Swaps in a minibinder against a bacterial DinB family protein

The target is a bacterial DinB family protein, with the sequence MKIESTAFTQADLQGFLNGLLDHERMVLAGRLERASARLARLGPRIRTGPGEGGGDASGDGWSDHEVLAHIAVLSKFYGVLVHRIASGQLTEINLLANTNLRDVAGEQMARIETHELLRMALADHARTVKLLRTVEATALKREVRTETGGAVSADYLARFPLINHLEEHVEQLERSLG

The starting design is a 63-residue minibinder: SPDDKEEWTEPEAEFFLLFLELNVQKDPKSKKALAIRKKFEDRLRKQGDLIPRSLKIMAGVVL

The predicted pose of the binder on its target:
Amino acid sequence: MKIESTAFTQADLQGFLNGLLDHERMVLAGRLERASARLARLGPRIRTGPGEGGGDASGDGWSDHEVLAHIAVLSKFYGVLVHRIASGQLTEINLLANTNLRDVAGEQMARIETHELLRMALADHARTVKLLRTVEATALKREVRTETGGAVSADYLARFPLINHLEEHVEQLERSLG
Amino acid sequence: SPDDKEEWTEPEAEFFLLFLELNVQKDPKSKKALAIRKKFEDRLRKQGDLIPRSLKIMAGVVL
């Protein structure tokens, strides 16, 4: 016995698929917003500053200030990339060179006072949350070619090097600050 | 201030992309690398106060 009486069109299928994409981007926006809120509560508790406390005896070697500088760099780097790819204005990147440059840029950012790093990171997160909530359903699926001959999408860069990475560093700061 | 904008701006994004493009040049003396550097420097000169301080610090062009 047939339950559905209305024909399911190609337009209906496209609408359904766009709804799934809208759900995905709103989930990403929510994750970023929550991780940023966690950072906003932790940041005022960071006691190390520029050029000091970075002489950790062993381990990973980064002070809490240096972790925050790294967060600030990744938030700007990948925020701008997601924006440019999603707008269709960027079609090629060099991921390895950009990762190396990001790390060098972290050293320069570590010279900035802790409160300024926090303000900049939170502002960049807010810009990217707004972007994720306002783009067209398919914009985050736009791709950029990489140096290996492959491609990555804007939502891949939002999900992995930005949001997952931020969540990991927020957890790192939570552990460090108790 | 450029850091207070609620959306990514064109001067910010263009400066960032030039910074990335310059960094991937293997030969900084090539015609291509020199052209990219000229565009980078021209944008900084013409639109420098529209570019966030954080990007200028990352690129090593302030202080």
């Amino acid at each position: 016995m047939k339950i559905e009486s209305t024909a399911f069109t190609q337009a209906d299928l496209q609408g359904f698929l766009n709804g799934l994409l809208d759900h995905e981007r709103m989930v990403l926006a929510g994750r970023l917003e929550r991780a940023s809120a966690r950072l906003a509560r932790l940041g005022p508790r960071i006691r190390t500053g520029p050029g000091e406390g970075g002489g950790d005896a062993s381990g990973d070697g980064w002070s809490d200030h240096e972790v925050l500088a790294h967060i600030a760099v990744l938030s700007k780097f990948y925020g701008v990339l997601v924006h440019r790819i999603a707008s269709g204005q960027l079609t090629e990147i060099n991921l390895l060179a950009n990762t190396n440059l990001r790390d060098v840029a972290g050293e320069q950012m570590a010279r900035i006072e802790t409160h300024e790093l926090l303000r900049m990171a939170l502002a960049d997160h807010a810009r990217t949350v707004k972007l994720l909530r306002t783009v067209e359903a398919t914009a985050l699926k736009r791709e950029v070619r990489t140096e290996t001959g492959g491609a990555v999408s804007a939502d891949y860069l939002a999900r992995f090097p930005l949001i997952n990475h931020l969540e990991e560093h927020v957890e790192q700061l939570e552990r460090s600050l108790g | 201030s450029p850091d207070d904008k609620e959306e990514w701006t064109e001067p910010e994004a263009e400066f960032f992309l030039l910074f990335l493009e310059l960094n991937v040049q293997k030969d900084p003396k090539s015609k291509k690398a020199l052209a990219i550097r000229k565009k980078f420097e021209d944008r900084l000169r013409k639109q420098g106060d529209l570019i966030p301080r954080s990007l200028k610090i990352m690129a090593g062009v302030v202080l």

Every structure here, and every gain, loss or tie, is computed rather than measured.

The binder's opening loop lays W8 against target G79, V80 and H83, while its backbone hydrogen-bonds to target R127. On binder helix 1, E10 and E14 pair with target R84, and F16 and L20 cover a hydrophobic patch around target F77. Helix 3 brings binder M58 to the same patch. Each round starts from the best design so far, called the working design.

Round 1. Under W8->F/S54->A, the interface is predicted to become much weaker. The swaps shrink the ring lying on target V80 and H83 and remove a hydroxyl near target M120. The variant cannot be placed reliably, so neither swap can be singled out. The starting design stays.

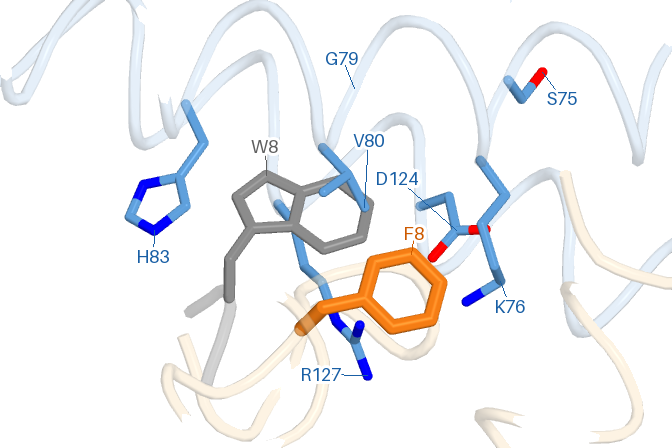
W8->F overlaid on the earlier pose near target V80 and H83, with the old side chain gray, the new one orange and target residues blue. Dashes in these pictures mark polar contacts in a single prediction; the discussion ignores those that don't recur across predictions.

Round 2. The F16->N/V24->M/L55->K variant is predicted to bind far worse and is dropped. Its position on the target is uncertain. Binder F16 covers target F77, V80 and L81, so a small polar amide plausibly fits poorly. The lysine at 55 may also repel target K76.

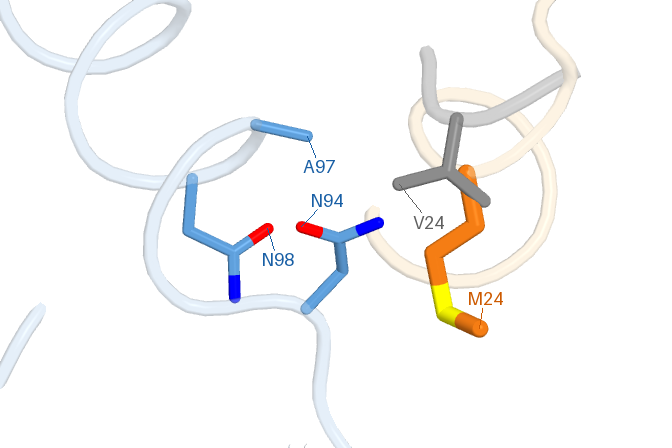
V24->M overlaid on the earlier pose beside target N94, A97 and N98.

Round 3. In silico, L20->N/V24->P/M58->L should lower affinity sharply. Binder L20 and M58 both rest on target F77, and proline could distort helix 1. With no dependable model of the complex, these remain possible causes only. The working design is unchanged.

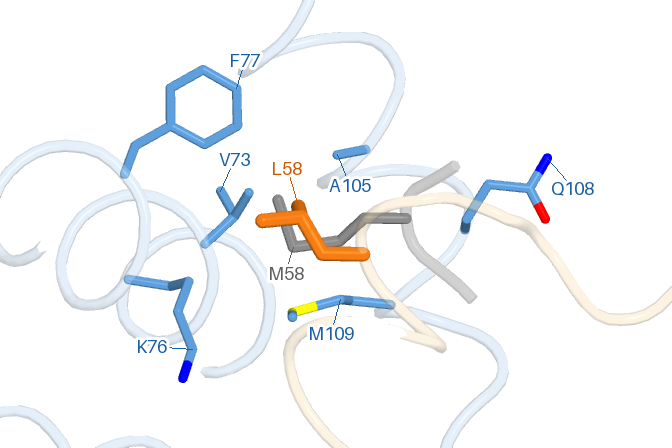
M58->L near target F77, A105 and M109.

Round 4. Under F16->L/M58->Y/L63->V, the interface is expected to weaken greatly, and the swaps are discarded. No clear binding mode emerges. Binder L63 only grazes target R111, so suspicion falls more on reshaping the side chains at 16 and 58, which meet target F77.

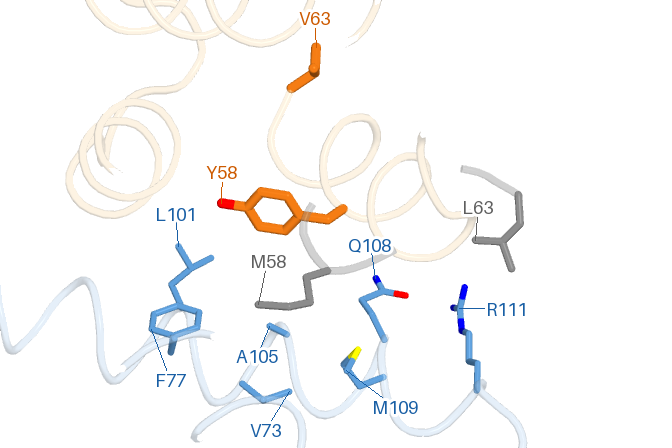
M58->Y/L63->V overlaid on the earlier pose near target F77, A105 and R111.

Round 5. For the L17->D/V24->A variant, computed binding is far better. Binder L17 lies against target R84 and L90, whereas D17 forms a salt bridge with that arginine. Binder A24 eases away from target N94 and A97. Nearby, binder L20 picks up target L90 and I93, though binder E12 loses its bridge to target R127. Charge pairing is an attractive explanation, but the swaps are not separated. Both enter the working design.

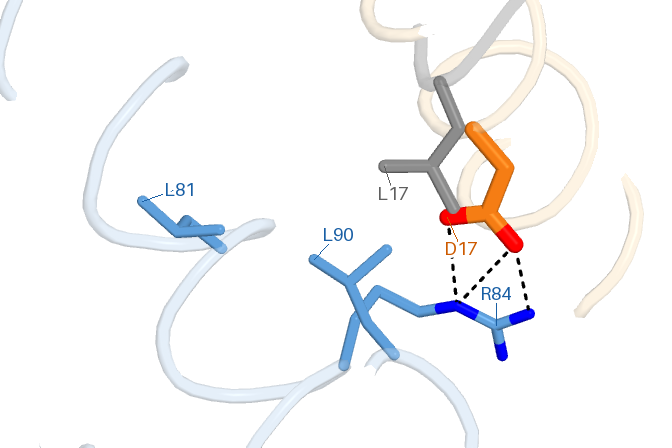
L17->D among target L81, R84 and L90.

Round 6. In silico, E6->D/G48->P should cut affinity substantially, and neither swap is kept. The shorter acid may not reach target K130, which binder E6 pairs with. Binder G48 has no lasting target contact, but proline could strain helix 2. The modelled complex is too uncertain to decide.

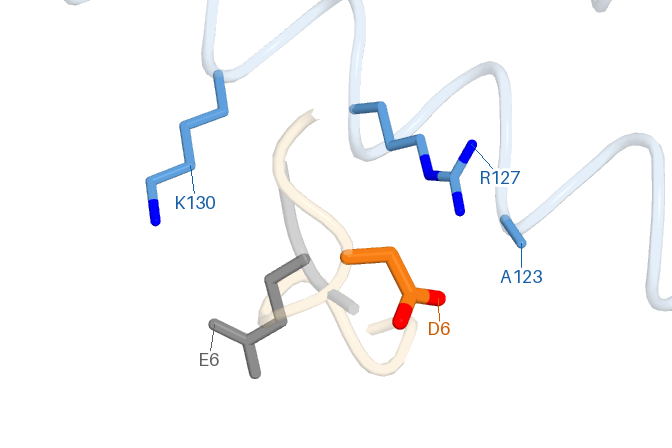
E6->D near target R127 and K130.

Round 7. Under N23->I/M58->Q/L63->F, the modelled interface becomes much weaker and has no settled geometry. Isoleucine cannot reproduce the side-chain hydrogen bond from binder N23 to target N98, and glutamine would put a polar group by target F77. Either could contribute. The variant is set aside.

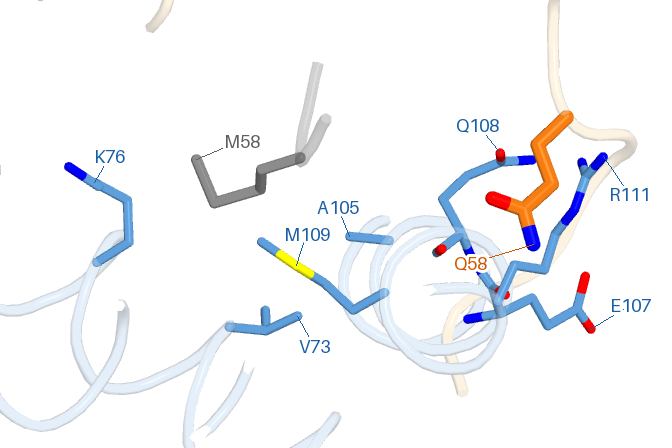
M58->Q overlaid on the earlier pose near target K76, A105 and M109.

Round 8. The W8->E/A13->Q variant is expected to bind far worse and is not retained. It lacks a trustworthy placement. Glutamate presumably cannot replace an aromatic ring against target G79, V80 and H83, while glutamine may crowd target R84, where the alanine sits.

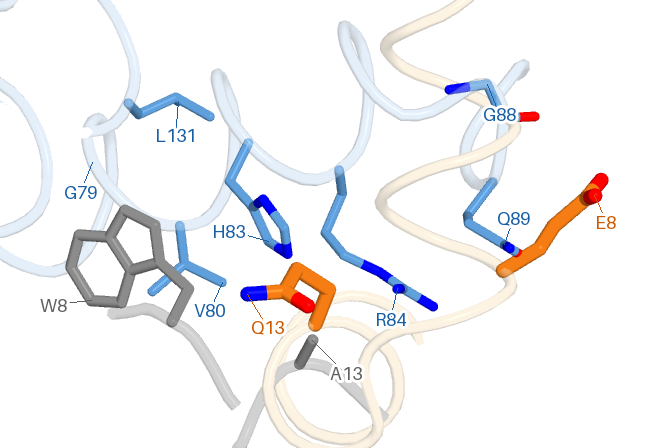
W8->E/A13->Q overlaid on the earlier pose near target V80, H83 and R84.

Round 9. In silico, W8->Y/F16->M/R53->S should lower affinity greatly. Binder Y8 keeps most of the ring contacts and adds hydrogen bonds to target T128 and the D124 backbone. However, binder M16 no longer reaches target L81, and binder S53 only brushes target M120. Lost packing may outweigh the new bonds. The working design stands.

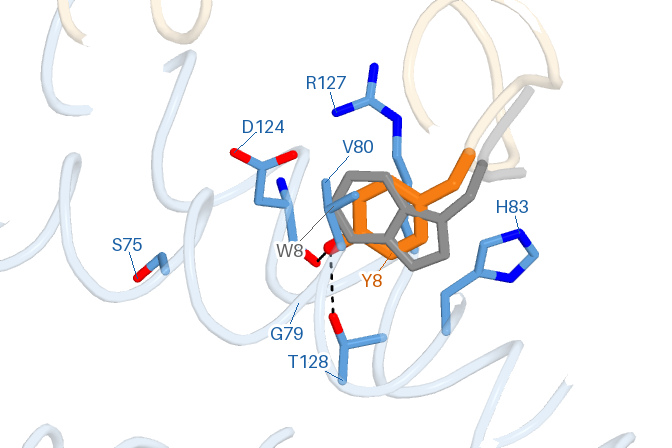
W8->Y among target H83, D124, R127 and T128.

Round 10. Under D4->K/F19->S, the interface is predicted to become far weaker, so both swaps are dropped. Binder D4 and F19 touch the target only lightly, and the contacts do not explain so large a loss. A lysine near target R127 may be electrostatically unfavorable.

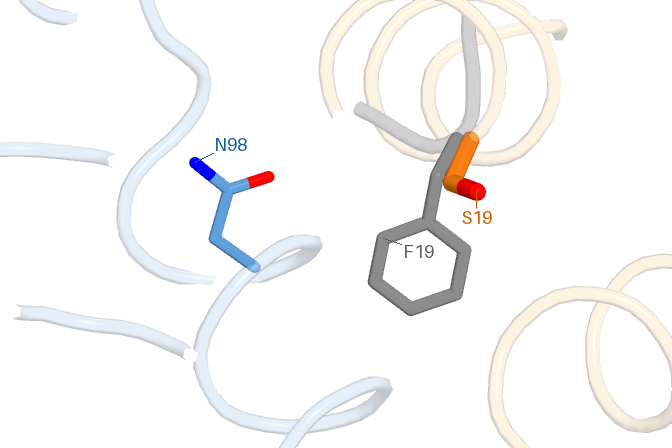
F19->S beside target N98.

Round 11. For the I57->M/L63->A variant, predicted binding is much worse. Binder I57 spans target Q108, M109 and I112, of which methionine keeps only I112. Alanine gives up target R111, and binder L20 and N23 lose contacts too, suggesting that the loosening spreads to helix 1. Neither swap carries forward.

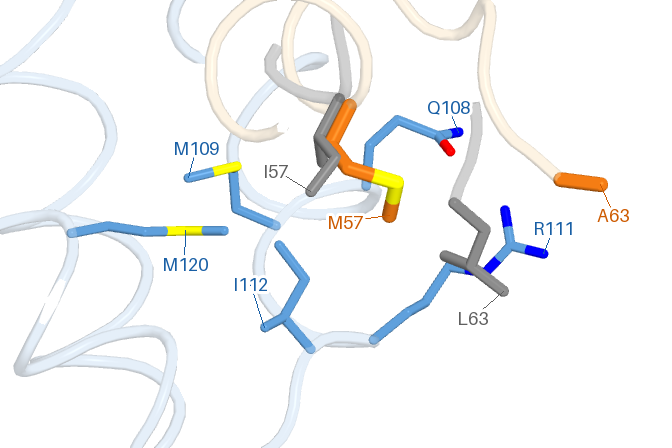
I57->M/L63->A near target Q108, M109, R111 and I112.

Round 12. In silico, A13->W/A24->L/S54->M should reduce affinity sharply, and the variant is discarded. The larger side chains all find new partners, including target H83, I93 and V73 respectively. Yet the hydrogen bond from binder S54 to target K76 disappears, and the opening loop loses some of its hold on target D124, R127 and K130. The added bulk may shift the binder out of its seat.

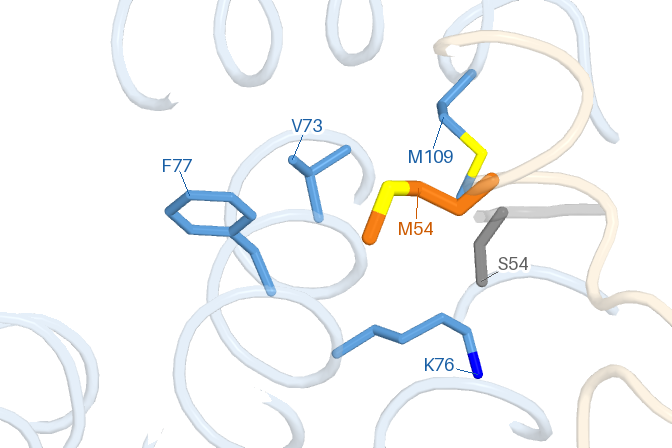
S54->M near target V73, K76 and M109, with the old binder overlaid on the new pose.

Round 13. Under D4->Y/A13->D, the computed interface becomes much weaker, with no reliable arrangement to inspect. Binder A13 sits against target R84, so an acid might seem suitable, but the site may have room only for a small residue. Losing the charge at binder position 4 could also matter. The working design stays.

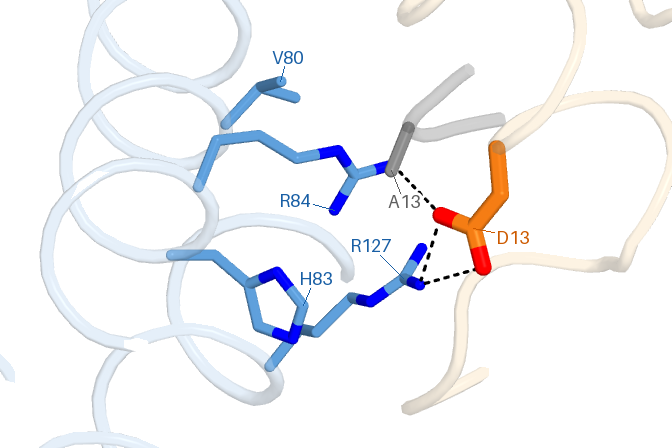
A13->D near target V80, H83 and R84.

Round 14. The F40->I/M58->W variant is predicted to bind better. Binder W58 keeps methionine's contacts with target K76, F77 and A105 and extends to V73, L101 and R102, while binder L20 leaves target F77. Position 40, on binder helix 2, stays off the interface but might influence the fold, so the broader ring cannot take sole credit. Both swaps join the working design.

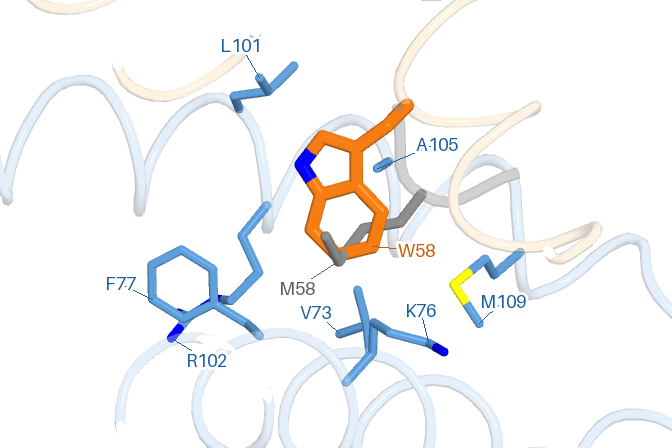
M58->W among target V73, F77, L101, R102 and A105.

Round 15. In silico, F16->N/S54->Q should lower affinity steeply, and the pair is rejected. The complex is poorly defined. As in round 2, asparagine removes the aromatic cover from target F77, V80 and L81, a likely cost, although glutamine beside target M109 may add to it.

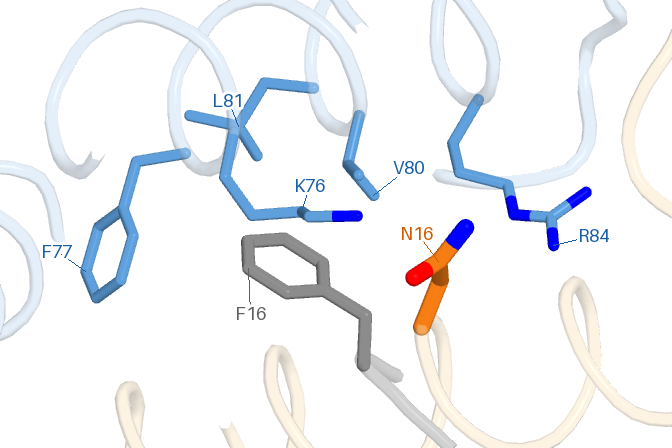
F16->N facing target F77, V80 and L81.

Round 16. Under W8->F/F19->I, the interface is predicted to stay about as strong. Binder F8 keeps target G79, V80, H83 and R127, losing D124, so the smaller ring appears adequate here. Binder I19 only skims target L101, which binder N23 now contacts. The working design is unchanged.

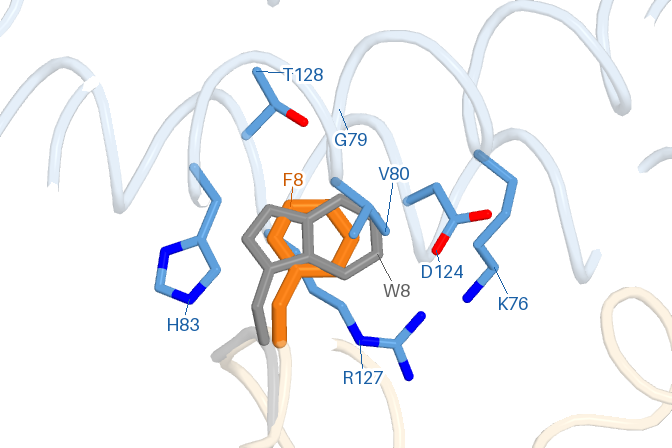
W8->F beside target G79, V80, H83 and R127.

Round 17. For the W8->F/F19->I/W58->M variant, computed binding is better. It differs from round 16 only at binder position 58, so methionine is favored over tryptophan in this background, despite touching less of the target. Binder M58 holds target K76 and F77, binder L20 returns to F77, and binder F8 adds target T128. A flexible side chain may let the helices settle better. All three swaps are kept.

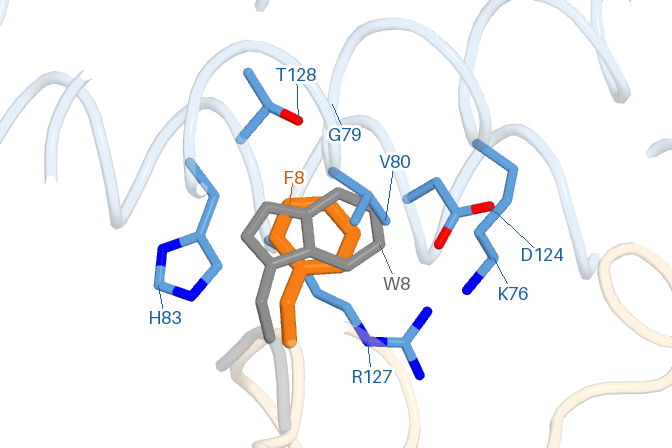
W8->F among target V80, H83, R127 and T128.

Round 18. In silico, P2->D/E7->Y/S54->A should lower affinity, and the swaps are not adopted. Binder Y7 gains contacts with target L131 and T134 but forfeits the salt bridge to target K130. The loop also loses backbone hydrogen bonds to target R127 and a bridge to target R119. Binder A54 keeps serine's partners, making the loop the likelier cause.

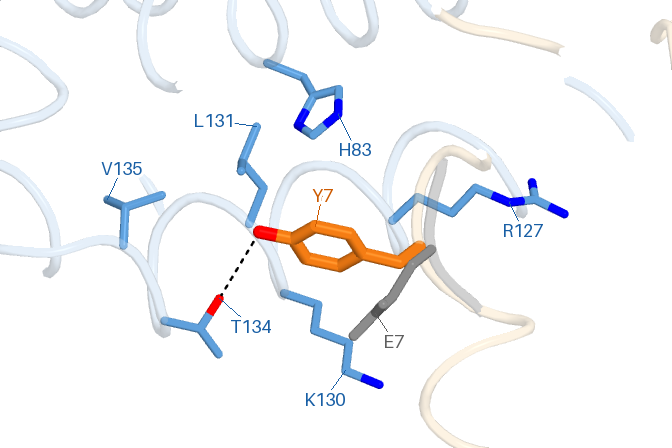
E7->Y near target K130, L131 and T134.

The best design of the series comes from round 17. It carries W8->F/L17->D/F19->I/V24->A/F40->I, has a confidently modelled interface, and is predicted to bind far better than the start. Its sequence is SPDDKEEFTEPEAEFFDLILELNAQKDPKSKKALAIRKKIEDRLRKQGDLIPRSLKIMAGVVL

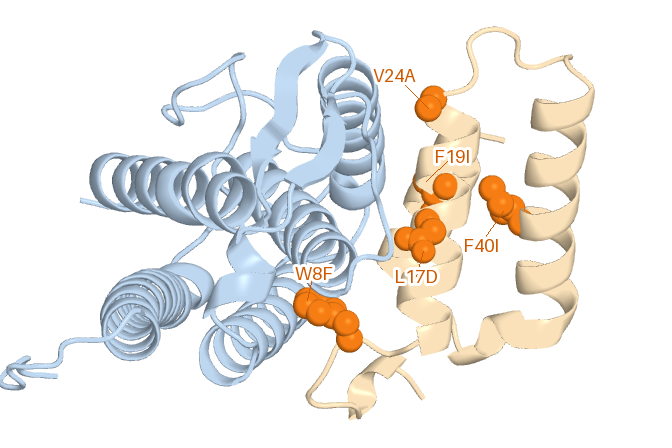
The final complex, with the target pale blue, the binder pale orange and side chains that differ from the start as orange spheres.

The predictions favor a hydrophobic center bordered by acids. On the binder, that means an aromatic ring at 8 against target V80 and H83, with F16, L20 and a flexible M58 around target F77. Binder E10 and D17 pair with target R84, binder E6 and E7 with target K130, and the loop backbone with target R127. The favored design also keeps a hydrogen-bonding N23, a branched I57, and small residues at 13, 24 and 54.

Since the swaps come in groups, the cautions are inferences. The predictions argue against replacing binder F16, putting polar side chains in the hydrophobic center, enlarging A13 or S54, stripping acids from the opening loop, and placing proline in the helices. Extra contacts alone do not ensure better predicted binding.